# A helical minibinder against a Paraburkholderia chemotaxis protein

An arginine ringed by binder aspartates marked one end of the site on the target, a methyl-accepting chemotaxis protein from an unclassified Paraburkholderia.

Target sequence: MAAARAGSQGRGIAVVAGEVRVLAQRSAEAAKEVRQLIVASDACVKDGATQVDDAGSTITAVVGSSARVTGIMSEIHDACQQQTLQIGEVREMIASLEHSTQPGAFARQQLLVSAWRHNPIFNSIEIVRAAGARTSIRFCRL

Starting binder sequence: SSIVRLLAQLASNNRSMAARLEDIAEILDDDGDDDDDELVDKLRETAASNKQNSDRLDVLIAIEKAASA

Modelled complex:
Amino acid sequence: MAAARAGSQGRGIAVVAGEVRVLAQRSAEAAKEVRQLIVASDACVKDGATQVDDAGSTITAVVGSSARVTGIMSEIHDACQQQTLQIGEVREMIASLEHSTQPGAFARQQLLVSAWRHNPIFNSIEIVRAAGARTSIRFCRL
Amino acid sequence: SSIVRLLAQLASNNRSMAARLEDIAEILDDDGDDDDDELVDKLRETAASNKQNSDRLDVLIAIEKAASA
Repeated sequence: MAAARAGSQGRGIAVVAGEVRVLAQRSAEAAKEVRQLIVASDACVKDGATQVDDAGSTITAVVGSSARVTGIMSEIHDACQQQTLQIGEVREMIASLEHSTQPGAFARQQLLVSAWRHNPIFNSIEIVRAAGARTSIRFCRL
Repeated sequence: SSIVRLLAQLASNNRSMAARLEDIAEILDDDGDDDDDELVDKLRETAASNKQNSDRLDVLIAIEKAASA
């Protein structure tokens, strides 16, 4: 009642004050919506950080397994190199027996040819290469 | 004899290769990745081939020892 009896100047101020109050309410509602979006965005970021931490633990486990595989592959590589040298010695013995007149030379030559022919070294080298390539691809996918 | 020594070295290397190939197959199999199933099978087949060749070489060693006696 007192505001309604104010002069035309008072009515104009009262109208502006009402408009400022409505704008303040809309601004408060917008601020609340922005805070709610910030809270939701923060939860999403924390979820992503947790997933990154889980990936980090998985990478650590993979690095440990990779070190074991790399060590085993090195042992296999060394064994393949030694076997290649030993097969070369078998070849040399086969060649020396070819011209021998000693008793049993032919039988010993055939025994060594069997050892040379049935050696699975090429299959072992191929599968070692495949295992190394697969291990490398697995680490790249992380 | 030098033949027996060479055959024994080959047999020992094949046996070690078989063991190492089985070790890798077990590591890959433990991961449970279906993409590795074919590779694991091939690793185990190659390990078995190396073990079989080691057994064959042991027979050849026995033959050579008998021929040398």

From that arginine, R134, the site ran past I127 and P120 to R108, with Q83 on a neighboring target helix. The 69-residue binder lay along this surface as two helices. Each candidate was made from the working design, the best binder so far, and compared with it. All structures and binding outcomes were computed, and none was checked by experiment.

## Along both binder helices

The first candidate changed L to G at position 39 and N to Q at position 50. The leucine had rested against target I127, A130 and R134, while the asparagine touched P120 and hydrogen-bonded to S124. Predicted affinity was lower, and no reliable binding arrangement emerged. Glycine may have sacrificed packing and helix stability, but the mutations were not separated.

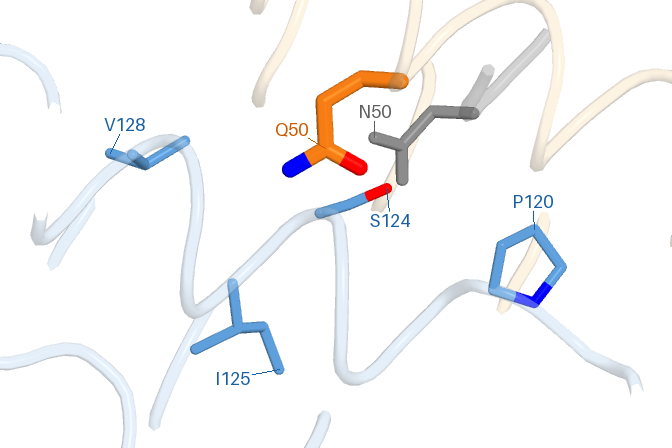
N to Q at position 50, with the old side chain gray, the new one orange, and target P120, S124, I125 and V128 blue. The close-ups each come from a single predicted structure, whose polar contacts are dashed; the text counts only contacts that most of the models share.

L to F at position 6 replaced a leucine lying against target E89. The mutation was computed to be unfavorable and left the binder's placement uncertain. The ring may have been too bulky.

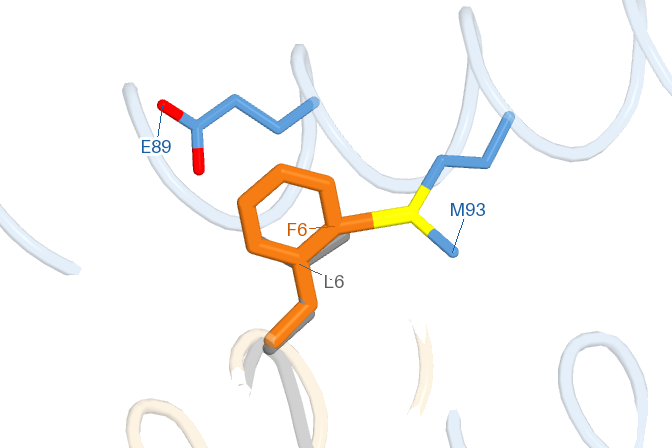
L to F at position 6, with target E89 and M93.

Next, N to I at position 14 accompanied M to F at position 17. The asparagine had hydrogen-bonded to target Q83, and the methionine contacted I76, C80 and S124. This candidate was predicted to bind more weakly and could not be placed with confidence. Losing the polar bond or crowding by the ring could have been responsible.

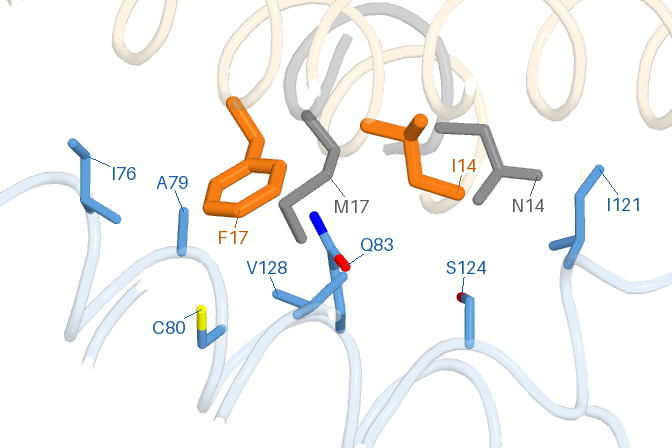
N to I at position 14 and M to F at position 17, with target I76, C80, Q83 and S124.

Another candidate combined L to F at position 10, D to W at position 36 and N to I at position 50. The leucine had only grazed the target around Q86, the aspartate formed salt bridges with R134 and R138, and the asparagine bonded to S124. Predicted affinity fell, with no dependable structure to explain it. Stripping polar target groups of their partners was one plausible cost.

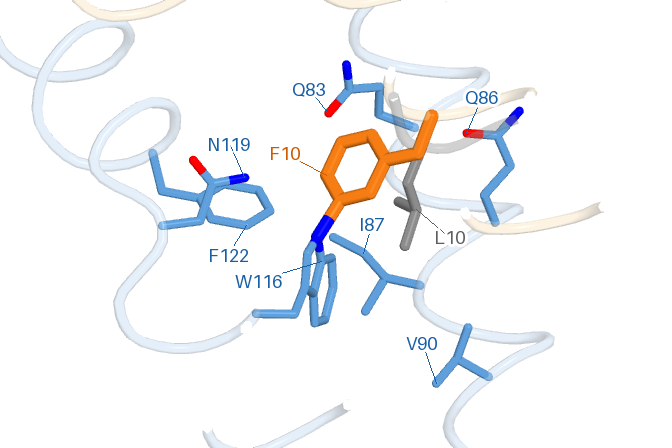
L to F at position 10, with target Q83, Q86, I87 and V90.

L to Y at position 39 altered the leucine beside target I127, A130 and R134. Predicted affinity was essentially unchanged, so leucine stayed. Tyrosine kept those contacts and hydrogen-bonded to the backbone of target I127 and A131, but binder D33 lost its salt bridge to R134. The gains and losses may have cancelled.

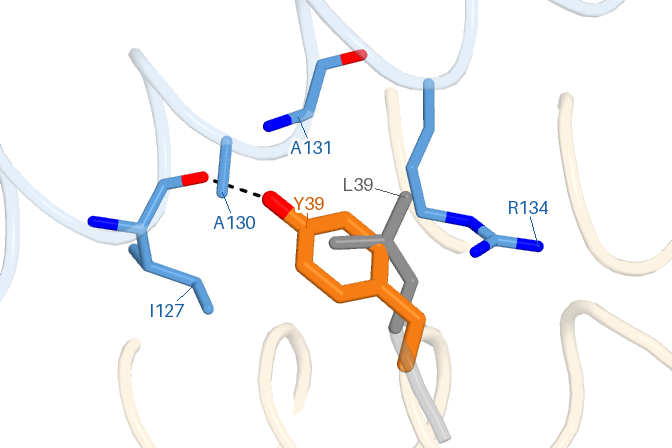
L to Y at position 39, with target I127, A130, A131 and R134.

## The target surface from L111 to P120

L to Q at position 7 replaced a side chain in contact with target L111. The candidate was predicted to bind more weakly, and its orientation was unresolved. A polar amide probably suited this nonpolar patch poorly.

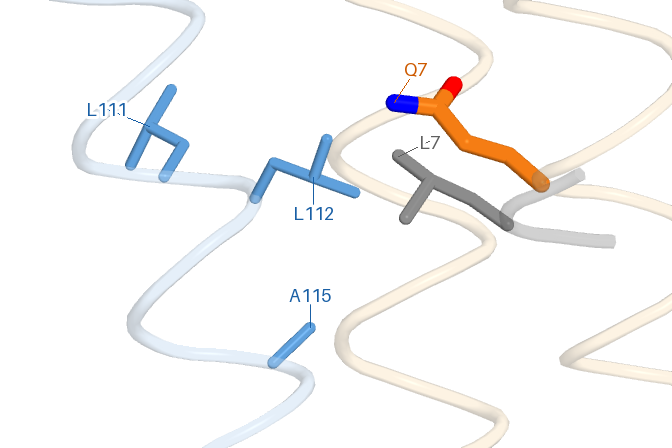
L to Q at position 7, with target L111, L112 and A115.

N to S at position 53 shortened a residue resting on target P120. The mutation was computed to be roughly neutral and was not kept. Serine still reached the proline, suggesting that a small side chain sufficed, although binder L7 lost contact with target L111.

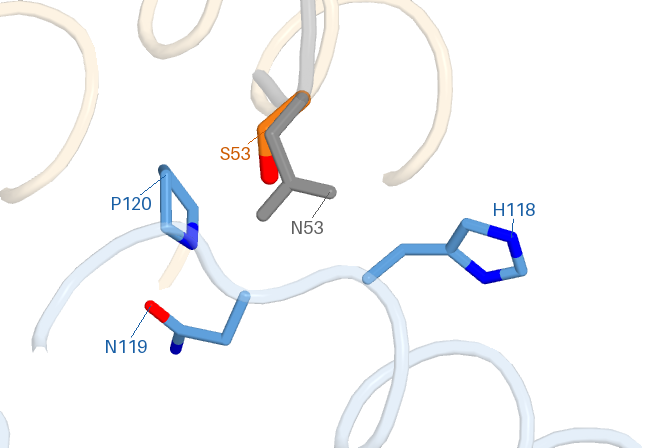
N to S at position 53, with target H118, N119 and P120.

N to F at position 53 enlarged the same neighbor of target P120. Predicted affinity was lower, and no trustworthy complex resulted. Since serine had been tolerated, limited space seemed likelier than a need for the amide.

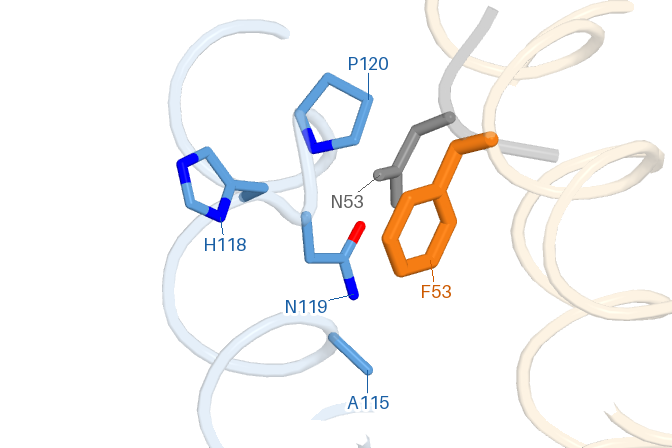
N to F at position 53, with target A115, H118, N119 and P120.

## Around target Q83 and P120

N to H at position 13 replaced an asparagine that touched target Q83 and hydrogen-bonded to Q86. Predicted binding stayed about level, and the working design was retained. Histidine contacted target A79 and bonded to Q83, while binder N14 lost its own bond to Q83, apparently an even trade.

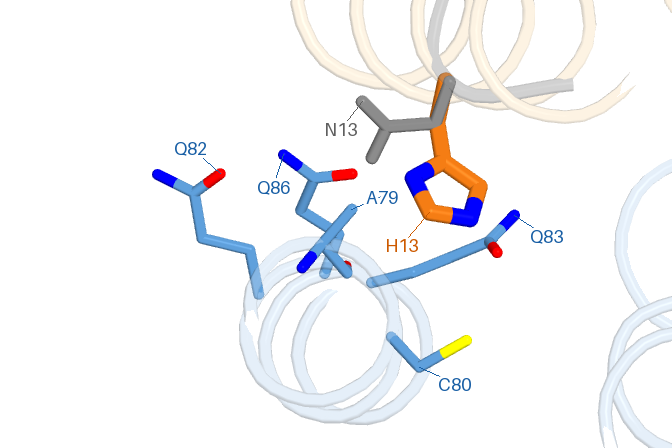
N to H at position 13, with target A79, Q83 and Q86.

S to E at position 49 lengthened a residue that scarcely reached target P120. This mutation was computed to be favorable and entered the working design. Glutamate settled against the proline, so its longer reach probably helped, even though binder N14 lost its bond to target Q83.

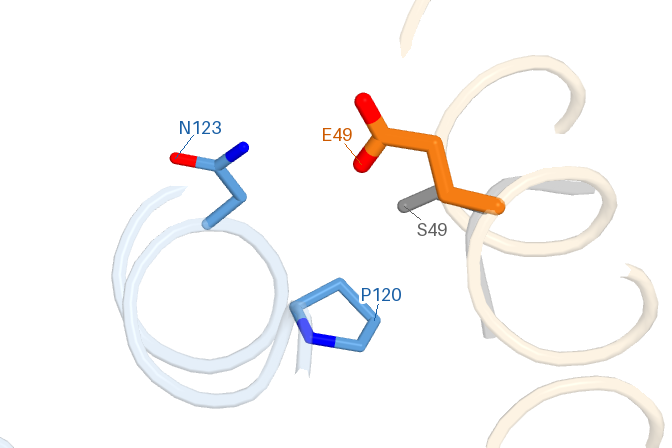
S to E at position 49, with target P120 and N123.

## The center and the flanking arginines

N to I at position 13, L to F at position 28 and S to N at position 68 came together. The asparagine had contacted target Q83 and bonded to the A79 backbone, while the leucine and serine merely brushed R138 and R108, respectively. Predicted affinity was higher, and all three were carried forward. Binder I13 lay against target A79, Q82 and Q83, binder F28 against A131, R134 and R138, and binder N68 hydrogen-bonded to R108. Any of these broader contacts could have contributed.

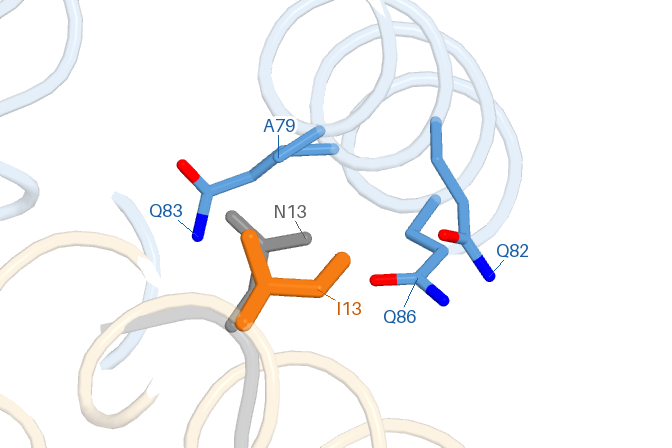
N to I at position 13, with target A79, Q82, Q83 and Q86.

The next candidate carried N to R at position 14, L to A at position 21 and F to L at position 28. The asparagine had lightly touched target Q83, N119 and P120, the leucine met I76, and the ring covered A131, R134 and R138. It was predicted to bind far more weakly, with no reliable placement. Lost nonpolar bulk or a poorly accommodated charge might explain this.

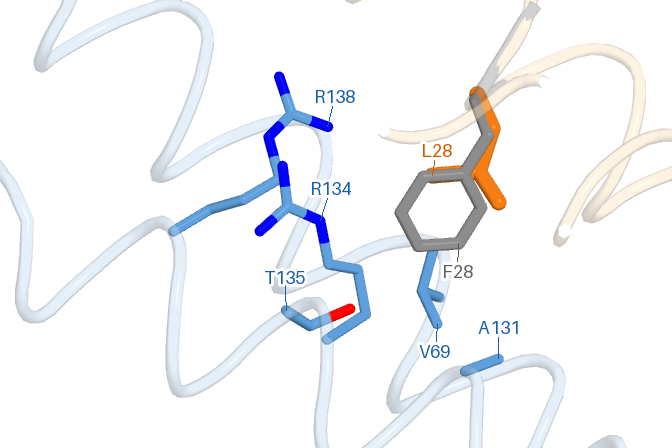
F to L at position 28, overlaid on the earlier design's pose, with target V69, A131, R134 and R138.

M to I at position 17 was paired with K to R at position 42. The methionine had contacted target A79 and C80, and the lysine I127. Predicted affinity was much higher, and both joined the working design. Isoleucine touched A79 and arginine stayed on I127, while binder N14 regained its bond to target Q83 and binder F28 shifted from target A131 to V69. These modest rearrangements did not readily explain so large a gain.

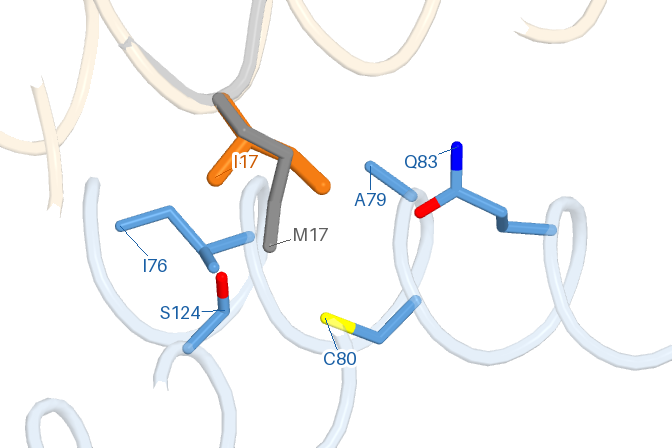
M to I at position 17, with target I76, A79, C80 and Q83.

## The target glutamines and the P120 edge

L to F at position 10, I to R at position 13 and L to F at position 43 were tested jointly. Binder L10 had contacted target Q83 and Q86, binder I13 met A79, Q82 and Q83, and binder L43 met I127. The combination was computed to be unfavorable. The rings reached target V90 and A131, respectively, and arginine bonded to Q86, but binder F28 and L39 lost contacts. The larger side chains may have displaced their neighbors.

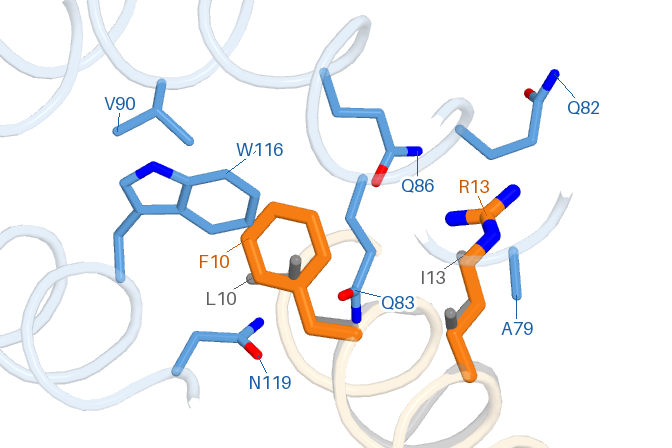
L to F at position 10 and I to R at position 13, with target Q82, Q83, Q86 and V90.

L to F at position 10 then accompanied I to M at position 13, replacing the same residues beside target Q83. Predicted affinity was lower. The ring lay against target Q86, I87 and V90 but left Q83, methionine missed Q82, and binder N14 no longer bonded to Q83. A looser hold on that glutamine was a possible cause.

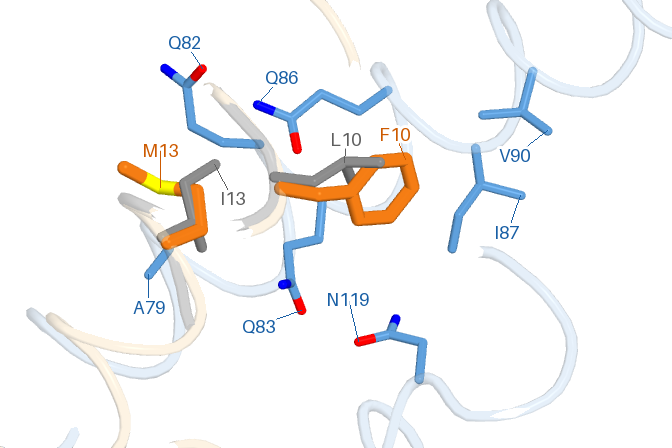
L to F at position 10 and I to M at position 13, with target A79, Q83, Q86 and V90.

E to N at position 49 replaced the glutamate on target P120, which by then also hydrogen-bonded to N123. The mutation was computed to be strongly unfavorable. Asparagine made no persistent target contact. Like the original serine, it was probably too short, although the missing charge could also have mattered.

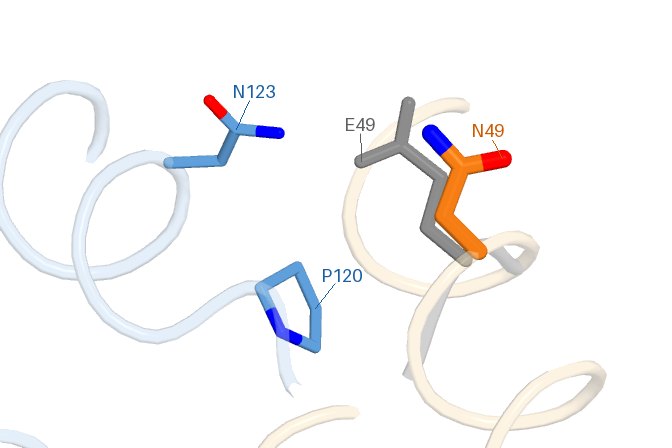
E to N at position 49, with target P120 and N123.

## The whole interface

The best design carried I13, I17, F28, R42, E49 and N68, and was predicted to bind far more tightly than the starting binder.

Final sequence: SSIVRLLAQLASINRSIAARLEDIAEIFDDDGDDDDDELVDRLRETAAENKQNSDRLDVLIAIEKAANA

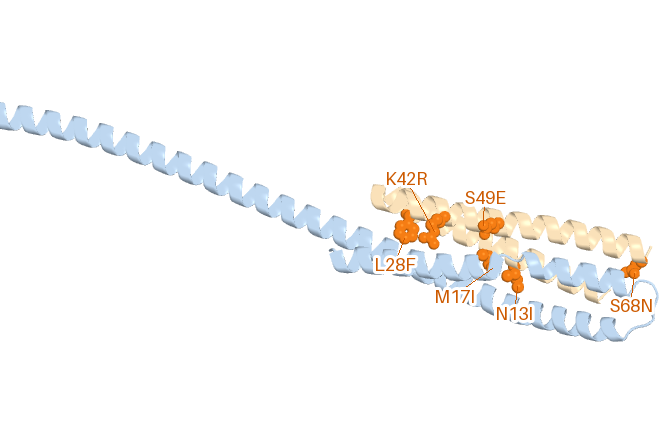
The final complex, with the target pale blue, the binder pale orange and side chains differing from the start as orange spheres.

The predictions most clearly favored glutamate at binder position 49, long enough to reach target P120 and N123. They also favored, only in combinations, isoleucines at 13 and 17 near target A79, phenylalanine at 28 against R134 and R138, arginine at 42 on I127, and asparagine at 68 beside R108. The modelled interface retained complementary charges, with binder D31, D33, D36 and E64 facing target arginines and binder R20 facing E75, along with hydrogen bonds from binder N14 and N50.

Elsewhere on the binder, the predictions favored leucine at 6 and 7, leucine or tyrosine at 39, and a small polar residue at 53. They disfavored phenylalanine at 6 or 53, glutamine at 7 and a short side chain at 49. Candidates with phenylalanine at 10, or with N14 or N50 replaced, also had lower predicted affinity, though those mutations were never tested alone.